The target was the HTH-type transcriptional regulator/antitoxin HigA from Betaproteobacteria.

Target sequence: MNLSDIASHWVALHETLGLGGPIRDEAHYAQLLEVVDQLMDDVPGLESGPMGALVDVLADRIREYEDRVHPWPAQPLAPHELLHELMVEHGLTQSQLPEVGAQSVVSAVLAGKRALNLRQVKALARRFGVSVEVFAG

Starting nanobody, numbered sequentially along the chain: QVQLVESGGGLVQAGGSLRLSCAASGSDVSINSMGWYRQAPGKQRELVAAIYVSGGTIYADSVKGRFTISRDNAKNTVYLQMNSLKPGDTAVYYCNLRRYRNGIRRFYWGQGTQVTVSS

Co-folded model of the target and the binder:
């Protein structure tokens, strides 16, 4: 692939999605929300291919805009309470958190009897799209 | 598909009360964090109140003690009770739902309901 091909494809993506910079305004935001919804609804196996990478890029841009323009304030919850909130929001059982460990480990963490270590904190932050600080406390 | 429909807005005199409703479809309010934002003409949209899945709530300083967010899971509806209204509360009020799909955060927005507080 030569530079001319790269430039052509990039210009097309910029004109279609505005990916050459941050989200500009509410109309651009609404457009990208719709694109993400369609990708997640219509494309199977997203996590294993290039369309999943596109969703990740779009999601990062959308999160930056939301955190700047429509912020959701910091959680008043302890780390184990926040983990419970996020599990409910994502429809997860205690056996569906390999980032933390076996179900018995997850149960102990949720009860506040066992603290998350740094590896677990980083993995959970990445999975749930939150800052590391919310789980470290 | 998730849809949010606000209602209960209107004209009210200062000191009065209104209750806003947000009826959700396509997702349950019981398993999502919900919020109310407002936007006055020429200003940025700002968070007014939010309720987490656990029932924990947060409020903007400008409305603490006057506004209450609540949830009725049976009706799949979130409310904003607004008491002691001031002219500065005049805005379009938007319902917000925060949902995660495959670890990706997605905000859903309603169309808004106008609240006008006359002095």
């Amino acid at each position: 692939m030569n530079l001319s091909d790269i430039a052509s494809h990039w210009v097309a993506l910029h004109e279609t999605l505005g990916l050459g910079g941050p989200i500009r305004d509410e109309a651009h935001y609404a457009q990208l929300l719709e694109v993400v919804d369609q990708l997640m609804d219509d494309v199977p196996g997203l996590e294993s291919g290039p369309m999943g990478a596109l969703v990740d890029v779009l999601a990062d841009r959308i999160r930056e805009y939301e955190d700047r323009v429509h912020p959701w304030p910091a959680q008043p919850l302890a780390p184990h309470e926040l983990l419970h909130e996020l599990m409910v929001e994502h429809g997860l059982t205690q056996s569906q958190l390999p980032e933390v460990g076996a179900q018995s480990v997850v149960s102990a963490v949720l009860a506040g009897k066992r603290a998350l270590n740094l590896r677990q904190v980083k993995a959970l932050a990445r999975r749930f799209g939150v800052s590391v600080e919310v789980f470290a406390g | 598909q998730v849809q949010l429909v606000e209602s209960g807005g209107g004209l009210v005199q200062a000191g009065g009360s209104l209750r806003l409703s947000c009826a959700a479809s396509g997702s349950d309010v019981s398993i999502n964090s919900m919020g109310w934002y407002r936007q006055a003409p020429g200003k940025q949209r700002e968070l007014v109140a939010a309720i987490y899945v656990s029932g924990g709530t947060i409020y903007a300083d400008s409305v603490k003690g006057r506004f209450t967010i609540s949830r009725d899971n049976a009706k799949n509806t979130v409310y904003l009770q607004m008491n002691s209204l001031k002219p500065g509360d005049t805005a379009v009020y938007y319902c917000n739902l925060r949902r995660y799909r495959n670890g990706i955060r997605r905000f859903y927005w309603g169309q808004g309901t106008q609240v006008t507080v006359s002095s």

No experiments were used; all structures and binding effects are computational predictions.

## Variant 1: I58V, R99E, Y100F

In the starting nanobody, the initial baseline, I58 in CDR2 rested on target P73 and P76. In CDR3, R99 had no stable contact and Y100 lay against target L86 and H90. Replacing all three was expected to hurt binding.

V58 touched target P73 and Q75, E99 found no partner, and F100 moved to target V88 and E89. Binder Y37 and Y52 lost hydrogen bonds to target P71 and W72, respectively. This loosening may have mattered, but no single replacement could be blamed.

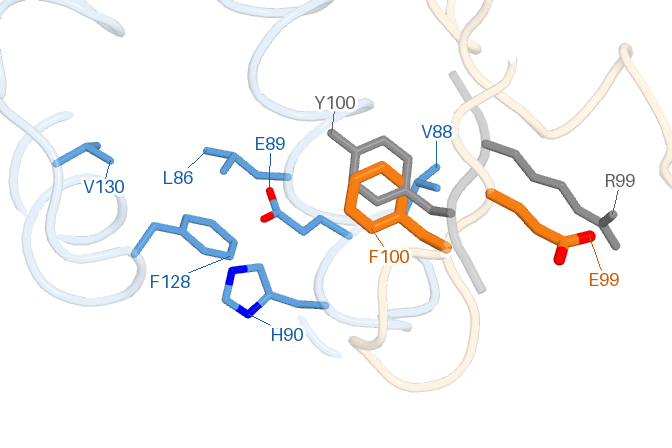
Y100F and R99E with target L86, V88, E89 and H90, showing old side chains in gray, new ones in orange and target residues in blue. Only one of the repeated predictions is pictured each time, with dashes for its possible hydrogen bonds; the text follows the consensus of the predictions, so the two can differ.

## Variant 2: I31D, Y52L, Y100R

Binder I31 in CDR1 touched target V88, while Y52 in CDR2 hydrogen-bonded to target W72 and packed against it and Q75. Y100 again came from beside target L86 and H90. Predicted affinity was much lower.

The complex could not be modelled reliably. Putting charges at two nonpolar contacts while removing an aromatic hydrogen-bonding group was plausibly too much to absorb.

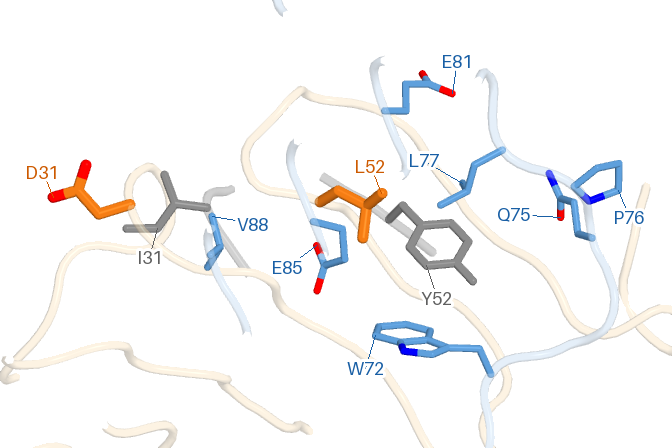
Y52L and I31D with target W72, Q75 and V88.

## Variant 3: Y100T, R105Y

This variant replaced the Y100 ring that met target L86 and H90, along with R105 in CDR3, which formed salt bridges with target E66 and D67 but sat close to the like-charged R63. Computed binding went down.

No dependable pose emerged. Relieving the repulsion may not have repaid the loss of the salt bridges and the ring.

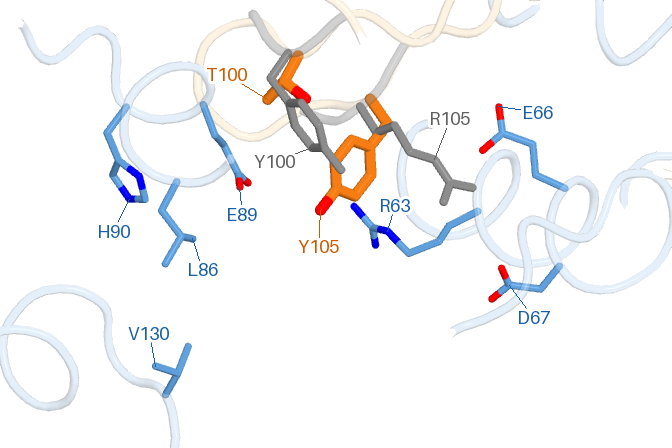
R105Y and Y100T with target R63, E66, D67, L86 and H90.

## Variant 4: N32F, V53M, R105K

Binder N32 in CDR1 had no lasting contact. V53 in CDR2 packed against target V88 and E89, with its backbone hydrogen-bonded to E85, and R105 paired with target E66 and D67. The replacements were predicted to be severely damaging.

The binder's position became uncertain. Lysine preserved the charge, so added bulk or altered salt-bridge geometry were possible causes, but contacts could not settle this.

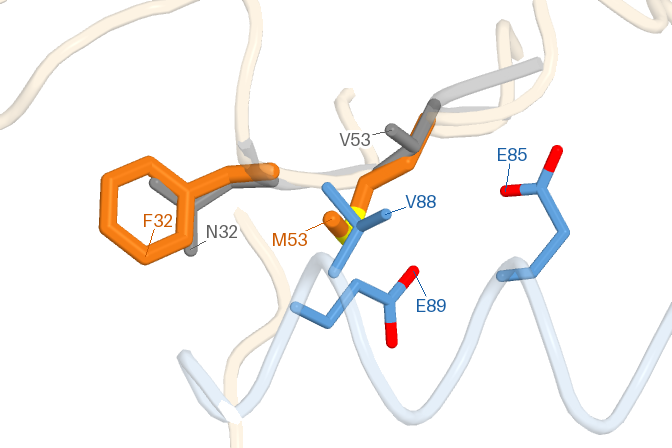
V53M and N32F, laid onto the earlier design's pose, with target E85, V88 and E89.

## Variant 5: I31M, G35M

In CDR1, I31 leaned on target V88 and G35 only grazed target W72. The pair of methionines was expected to reduce affinity.

M31 only brushed target V88 and E89. M35 reached target W72, but binder A50 lost its contact with that ring and Y52 lost its hydrogen bond to it. Filling the space beside W72 may have displaced useful neighbours.

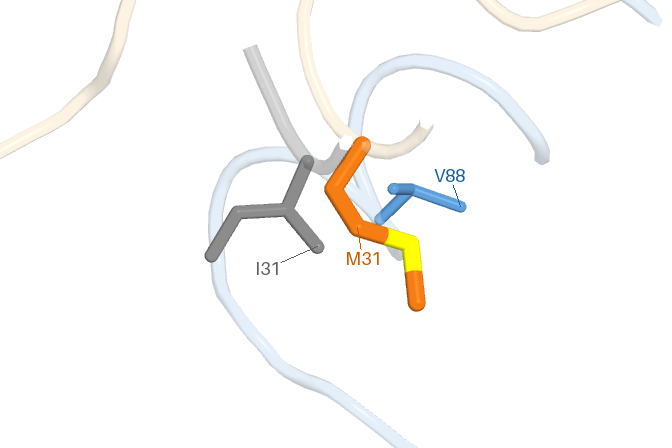
I31M with target V88.

## Variant 6: Y100V

Here Y100, the contact with target L86 and H90, was replaced alone. Predicted affinity was lower.

There was no trustworthy pose to inspect. Valine is hydrophobic but short, so the position probably needed tyrosine's reach, ring or hydroxyl. That fitted the earlier variants carrying F, R or T here, though they included other replacements.

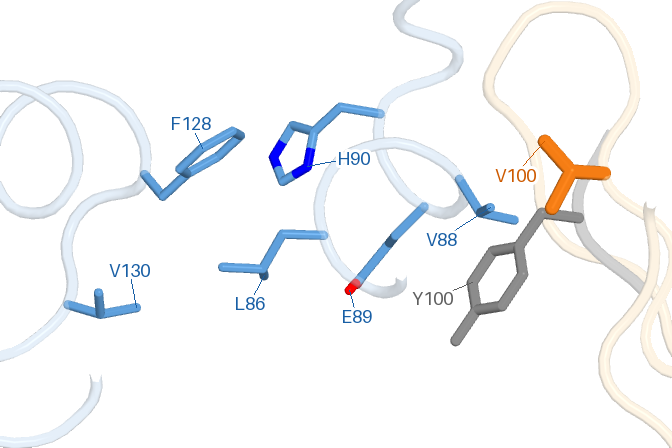
Y100V with target L86, H90 and F128.

## Variant 7: Y108R

Y108 in CDR3 made only glancing contact with target D37. Arginine in its place was expected to hurt.

The model gave no reliable arrangement, and so faint an original contact did not explain the result. A nearby acid was no guarantee that a positive charge would help.

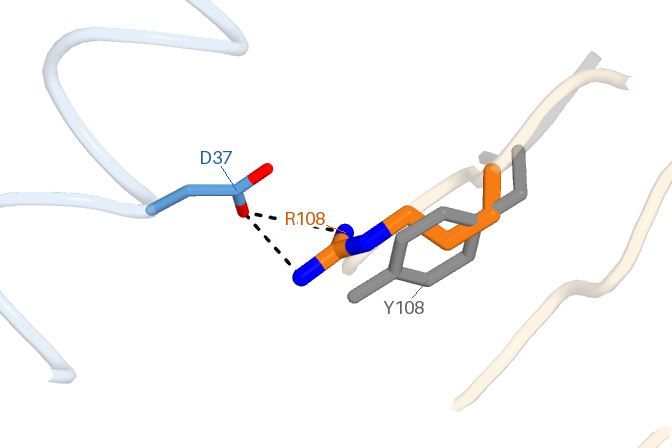
Y108R with target D37.

## Variant 8: Y52L, F107A, Y108F

Binder Y52 hydrogen-bonded to target W72 and also touched Q75, F107 in CDR3 packed against target E66 and W72, and Y108 skimmed target D37. With these replacements, computed binding went down.

L52 touched target W72 and L77 but could not hydrogen-bond through its side chain. A107 scarcely reached target Y29, L33 and E66, and F108 stayed marginal. Stripping two aromatic rings from around W72 was a likely cost.

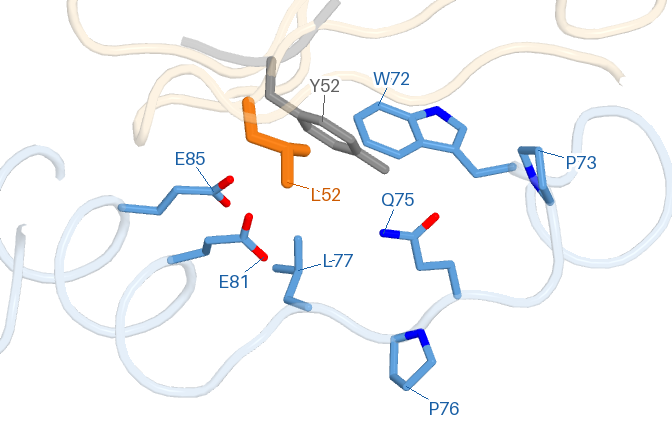
Y52L with target W72, Q75 and L77.

## Variant 9: V53T

Binder V53 packed against target V88 and E89 and made a backbone hydrogen bond to E85. Threonine was predicted to be tolerated, with essentially no change, and the baseline stayed as it was.

T53 hydrogen-bonded to target E85 but gave up the packing, while binder S54 lost its backbone bond to E85 and gained contact with target E81 and H84. Gains and losses apparently cancelled for this similarly shaped residue.

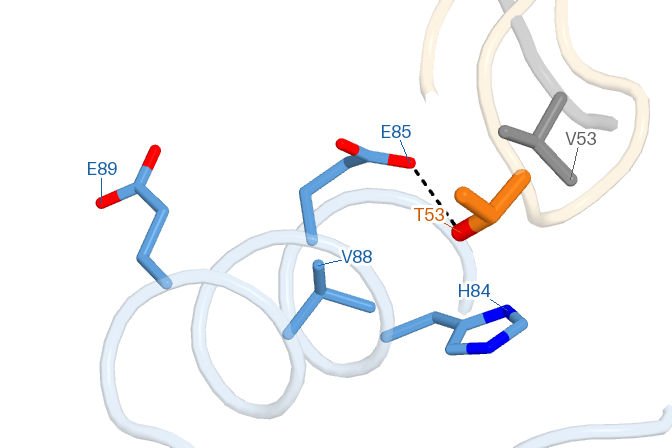
V53T with target H84, E85, V88 and E89.

## Variant 10: S33R, R105D, R106F

S33 in CDR1 touched target W72 and hydrogen-bonded to E89. In CDR3, R105 paired with target E66 and D67, while R106 lay on target L33 and formed a salt bridge with D37. Replacing them was expected to reduce affinity sharply.

No credible pose remained. Removing both arginines and adding an acid probably suited this acidic surface poorly, and R33 may have added crowding.

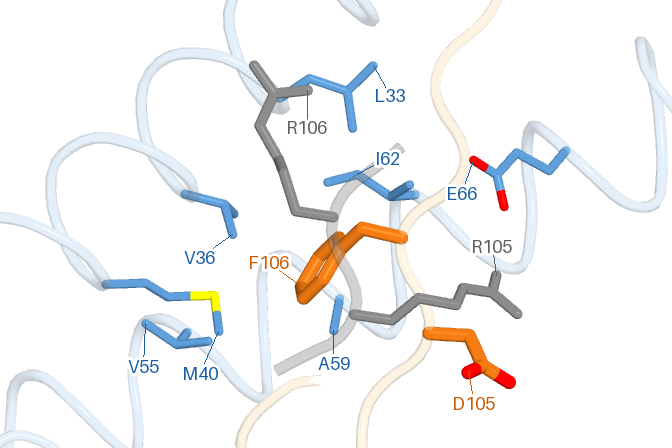
R106F and R105D with target L33, V36, M40 and E66.

## Variant 11: G56R, I104F, F107Y

G56 in CDR2 had no regular contact, I104 in CDR3 touched only target M40, and F107 lay against target E66 and W72. The combination was predicted to be advantageous and became the baseline.

R56 formed salt bridges with target E81 and E85 and packed against L77 and E81. F104 spread across target V36, M40, A59 and I62, while Y107 kept phenylalanine's partners. A positive charge beside acids and a larger ring on a hydrophobic patch both offered likely explanations, though their shares were unresolved.

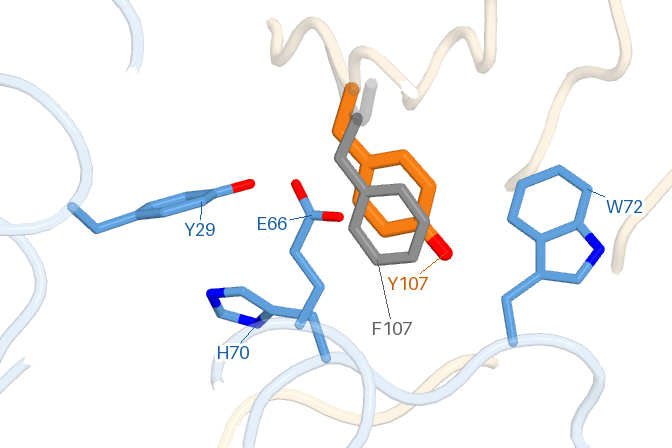
F107Y with target Y29, E66, H70 and W72.

## Variant 12: Y107F

The newly introduced Y107, against target E66 and W72, was returned to phenylalanine. Predicted affinity was higher, and this became the baseline.

F107 kept the same partners. Binder L47 and Y52 gained packing against target W72, and I58 moved from target P73 to Q75. The hydroxyl seemed unhelpful in this pose, so the preceding gain pointed to G56R, I104F or both.

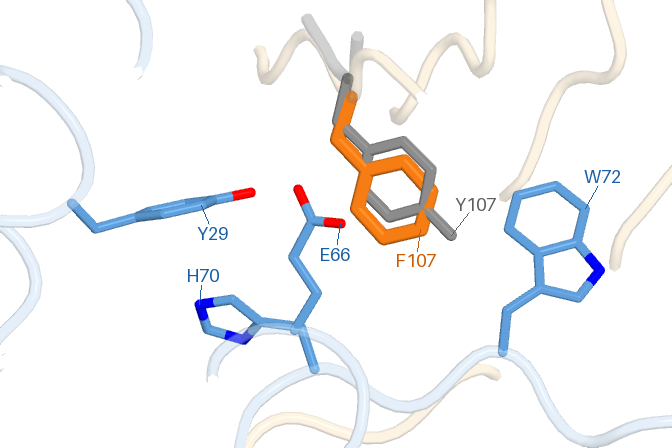
Y107F with target Y29, E66, H70 and W72.

## Variant 13: I58L

Binder I58 now rested on target Q75. Exchanging it for its isomer leucine was expected to hurt.

L58 made only a faint contact with target P76, although binder S54 gained a backbone hydrogen bond to target E85. Isoleucine's particular shape may have fitted this loop best, as the shorter valine had also appeared in a variant with lower predicted affinity.

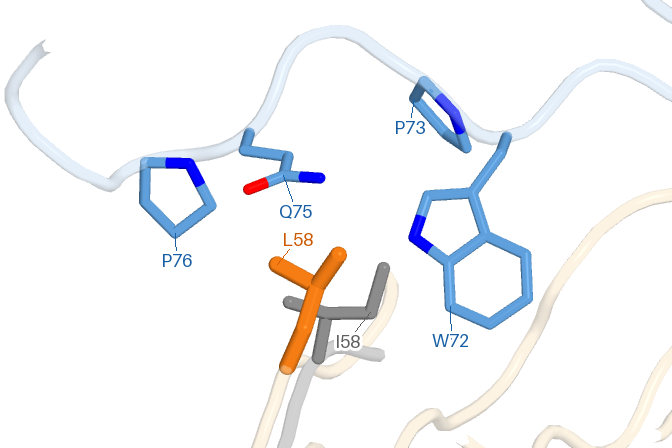
I58L with target P73, Q75 and P76.

## Variant 14: R98N, F107Y

R98 in CDR3 packed against target W72 and formed a salt bridge with E89, and F107 touched target E66 and W72. Computed binding went up, and both replacements entered the baseline.

The pose shifted. N98 hardly touched target E89, and Y107 retained W72. Binder Y37, L47 and S54 gained contacts with target P73, Q75 and V88, respectively, while S33 lost its hold on target W72 and E89.

This design differed from variant 11 only by R98N, which tied the gain over that design to position 98. Shortening the side chain may have let the binder settle into a fit worth more than the lost salt bridge.

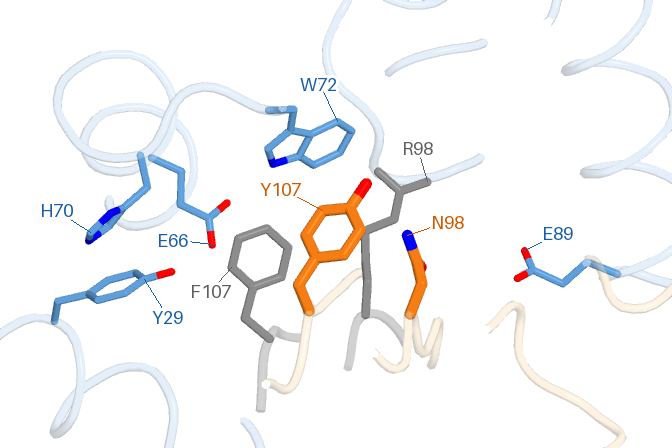
F107Y and R98N with target E66, H70, W72 and E89.

## Variant 15: R106Q

Binder R106 formed a salt bridge with target D37, hydrogen-bonded to the backbone of L33 and packed against both. Glutamine was predicted to be highly damaging.

Q106 touched only target V36. The pose shifted, and binder F104 lost target V36 and I62 while gaining V55. Arginine's charge and reach probably anchored the loop and held F104 on its patch.

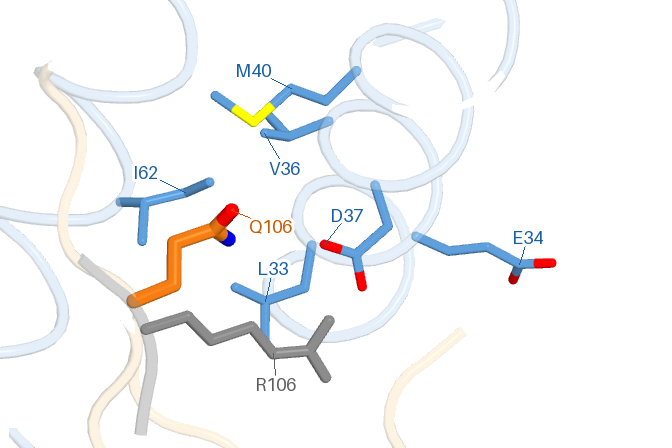
R106Q with target L33, V36, D37 and I62.

## Variant 16: R105Y, R106D

In the baseline's pose, R105 now paired with target E89, hydrogen-bonded to the backbone of F128 and touched G129 and V130. R106 still held target L33 and D37. With both replaced, predicted affinity was far lower.

The binder adopted a different pose, with Y105 on target H70 and D106 on target V130. Losing both salt bridges, and placing an acid where it would have faced target D37, probably made the earlier arrangement untenable.

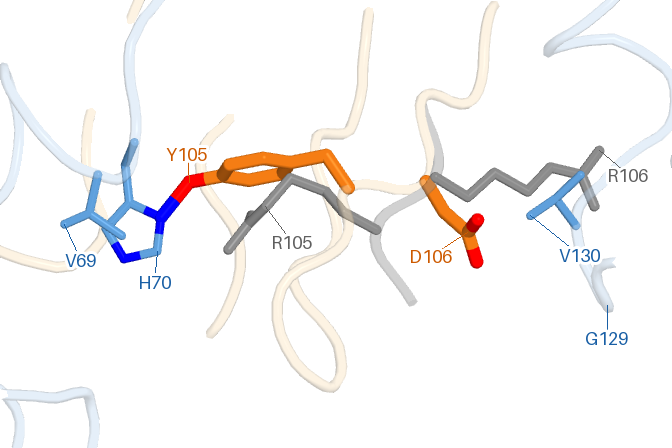
R105Y and R106D, with the old binder laid onto the new pose, beside target V69, H70, G129 and V130.

## The final design

Variant 14 was the best overall, carrying G56R, R98N, I104F and F107Y. Its interface was modelled with confidence, and its predicted affinity was far higher than that of the start.

Final sequence: QVQLVESGGGLVQAGGSLRLSCAASGSDVSINSMGWYRQAPGKQRELVAAIYVSGRTIYADSVKGRFTISRDNAKNTVYLQMNSLKPGDTAVYYCNLNRYRNGFRRYYWGQGTQVTVSS

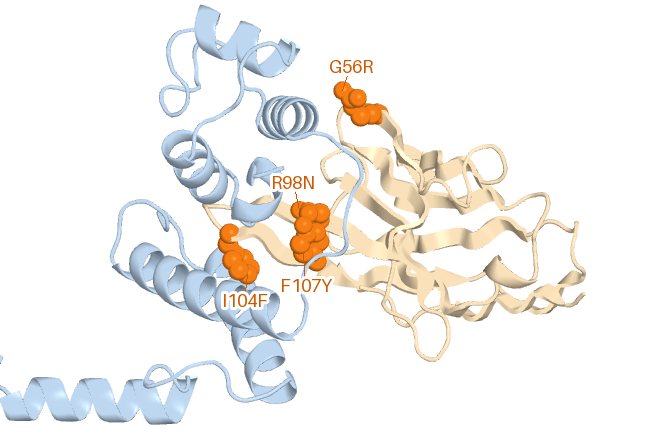
The final complex, with the target in pale blue, the binder in pale orange and side chains that differ from the start as orange spheres.

## What the predictions favored

The predictions favored arginines placed against the target's acids: R106 at D37, R101 at D41, R105 at E89, and R56 at E81 and E85. R106 had the clearest individual support. Charge alone was not enough, since asparagine was preferred at binder position 98 and tyrosine at 108.

Aromatic side chains supplied much of the packing, with F104 on target V36, M40, A59 and I62, Y100 on target H90 and F128, Y52 on target L77 and E85, and Y107 on target W72. Phenylalanine was preferred at 107 before the pose shifted and was not retested afterwards. Binder position 58 favored isoleucine along the target's proline-rich loop, while 53 accepted valine or threonine.

The predictions argued against neutralizing or reversing the charge of R106, shrinking Y100 and reshaping I58. Less directly, they also discouraged removing aromatic rings or adding bulk in CDR1 around target W72.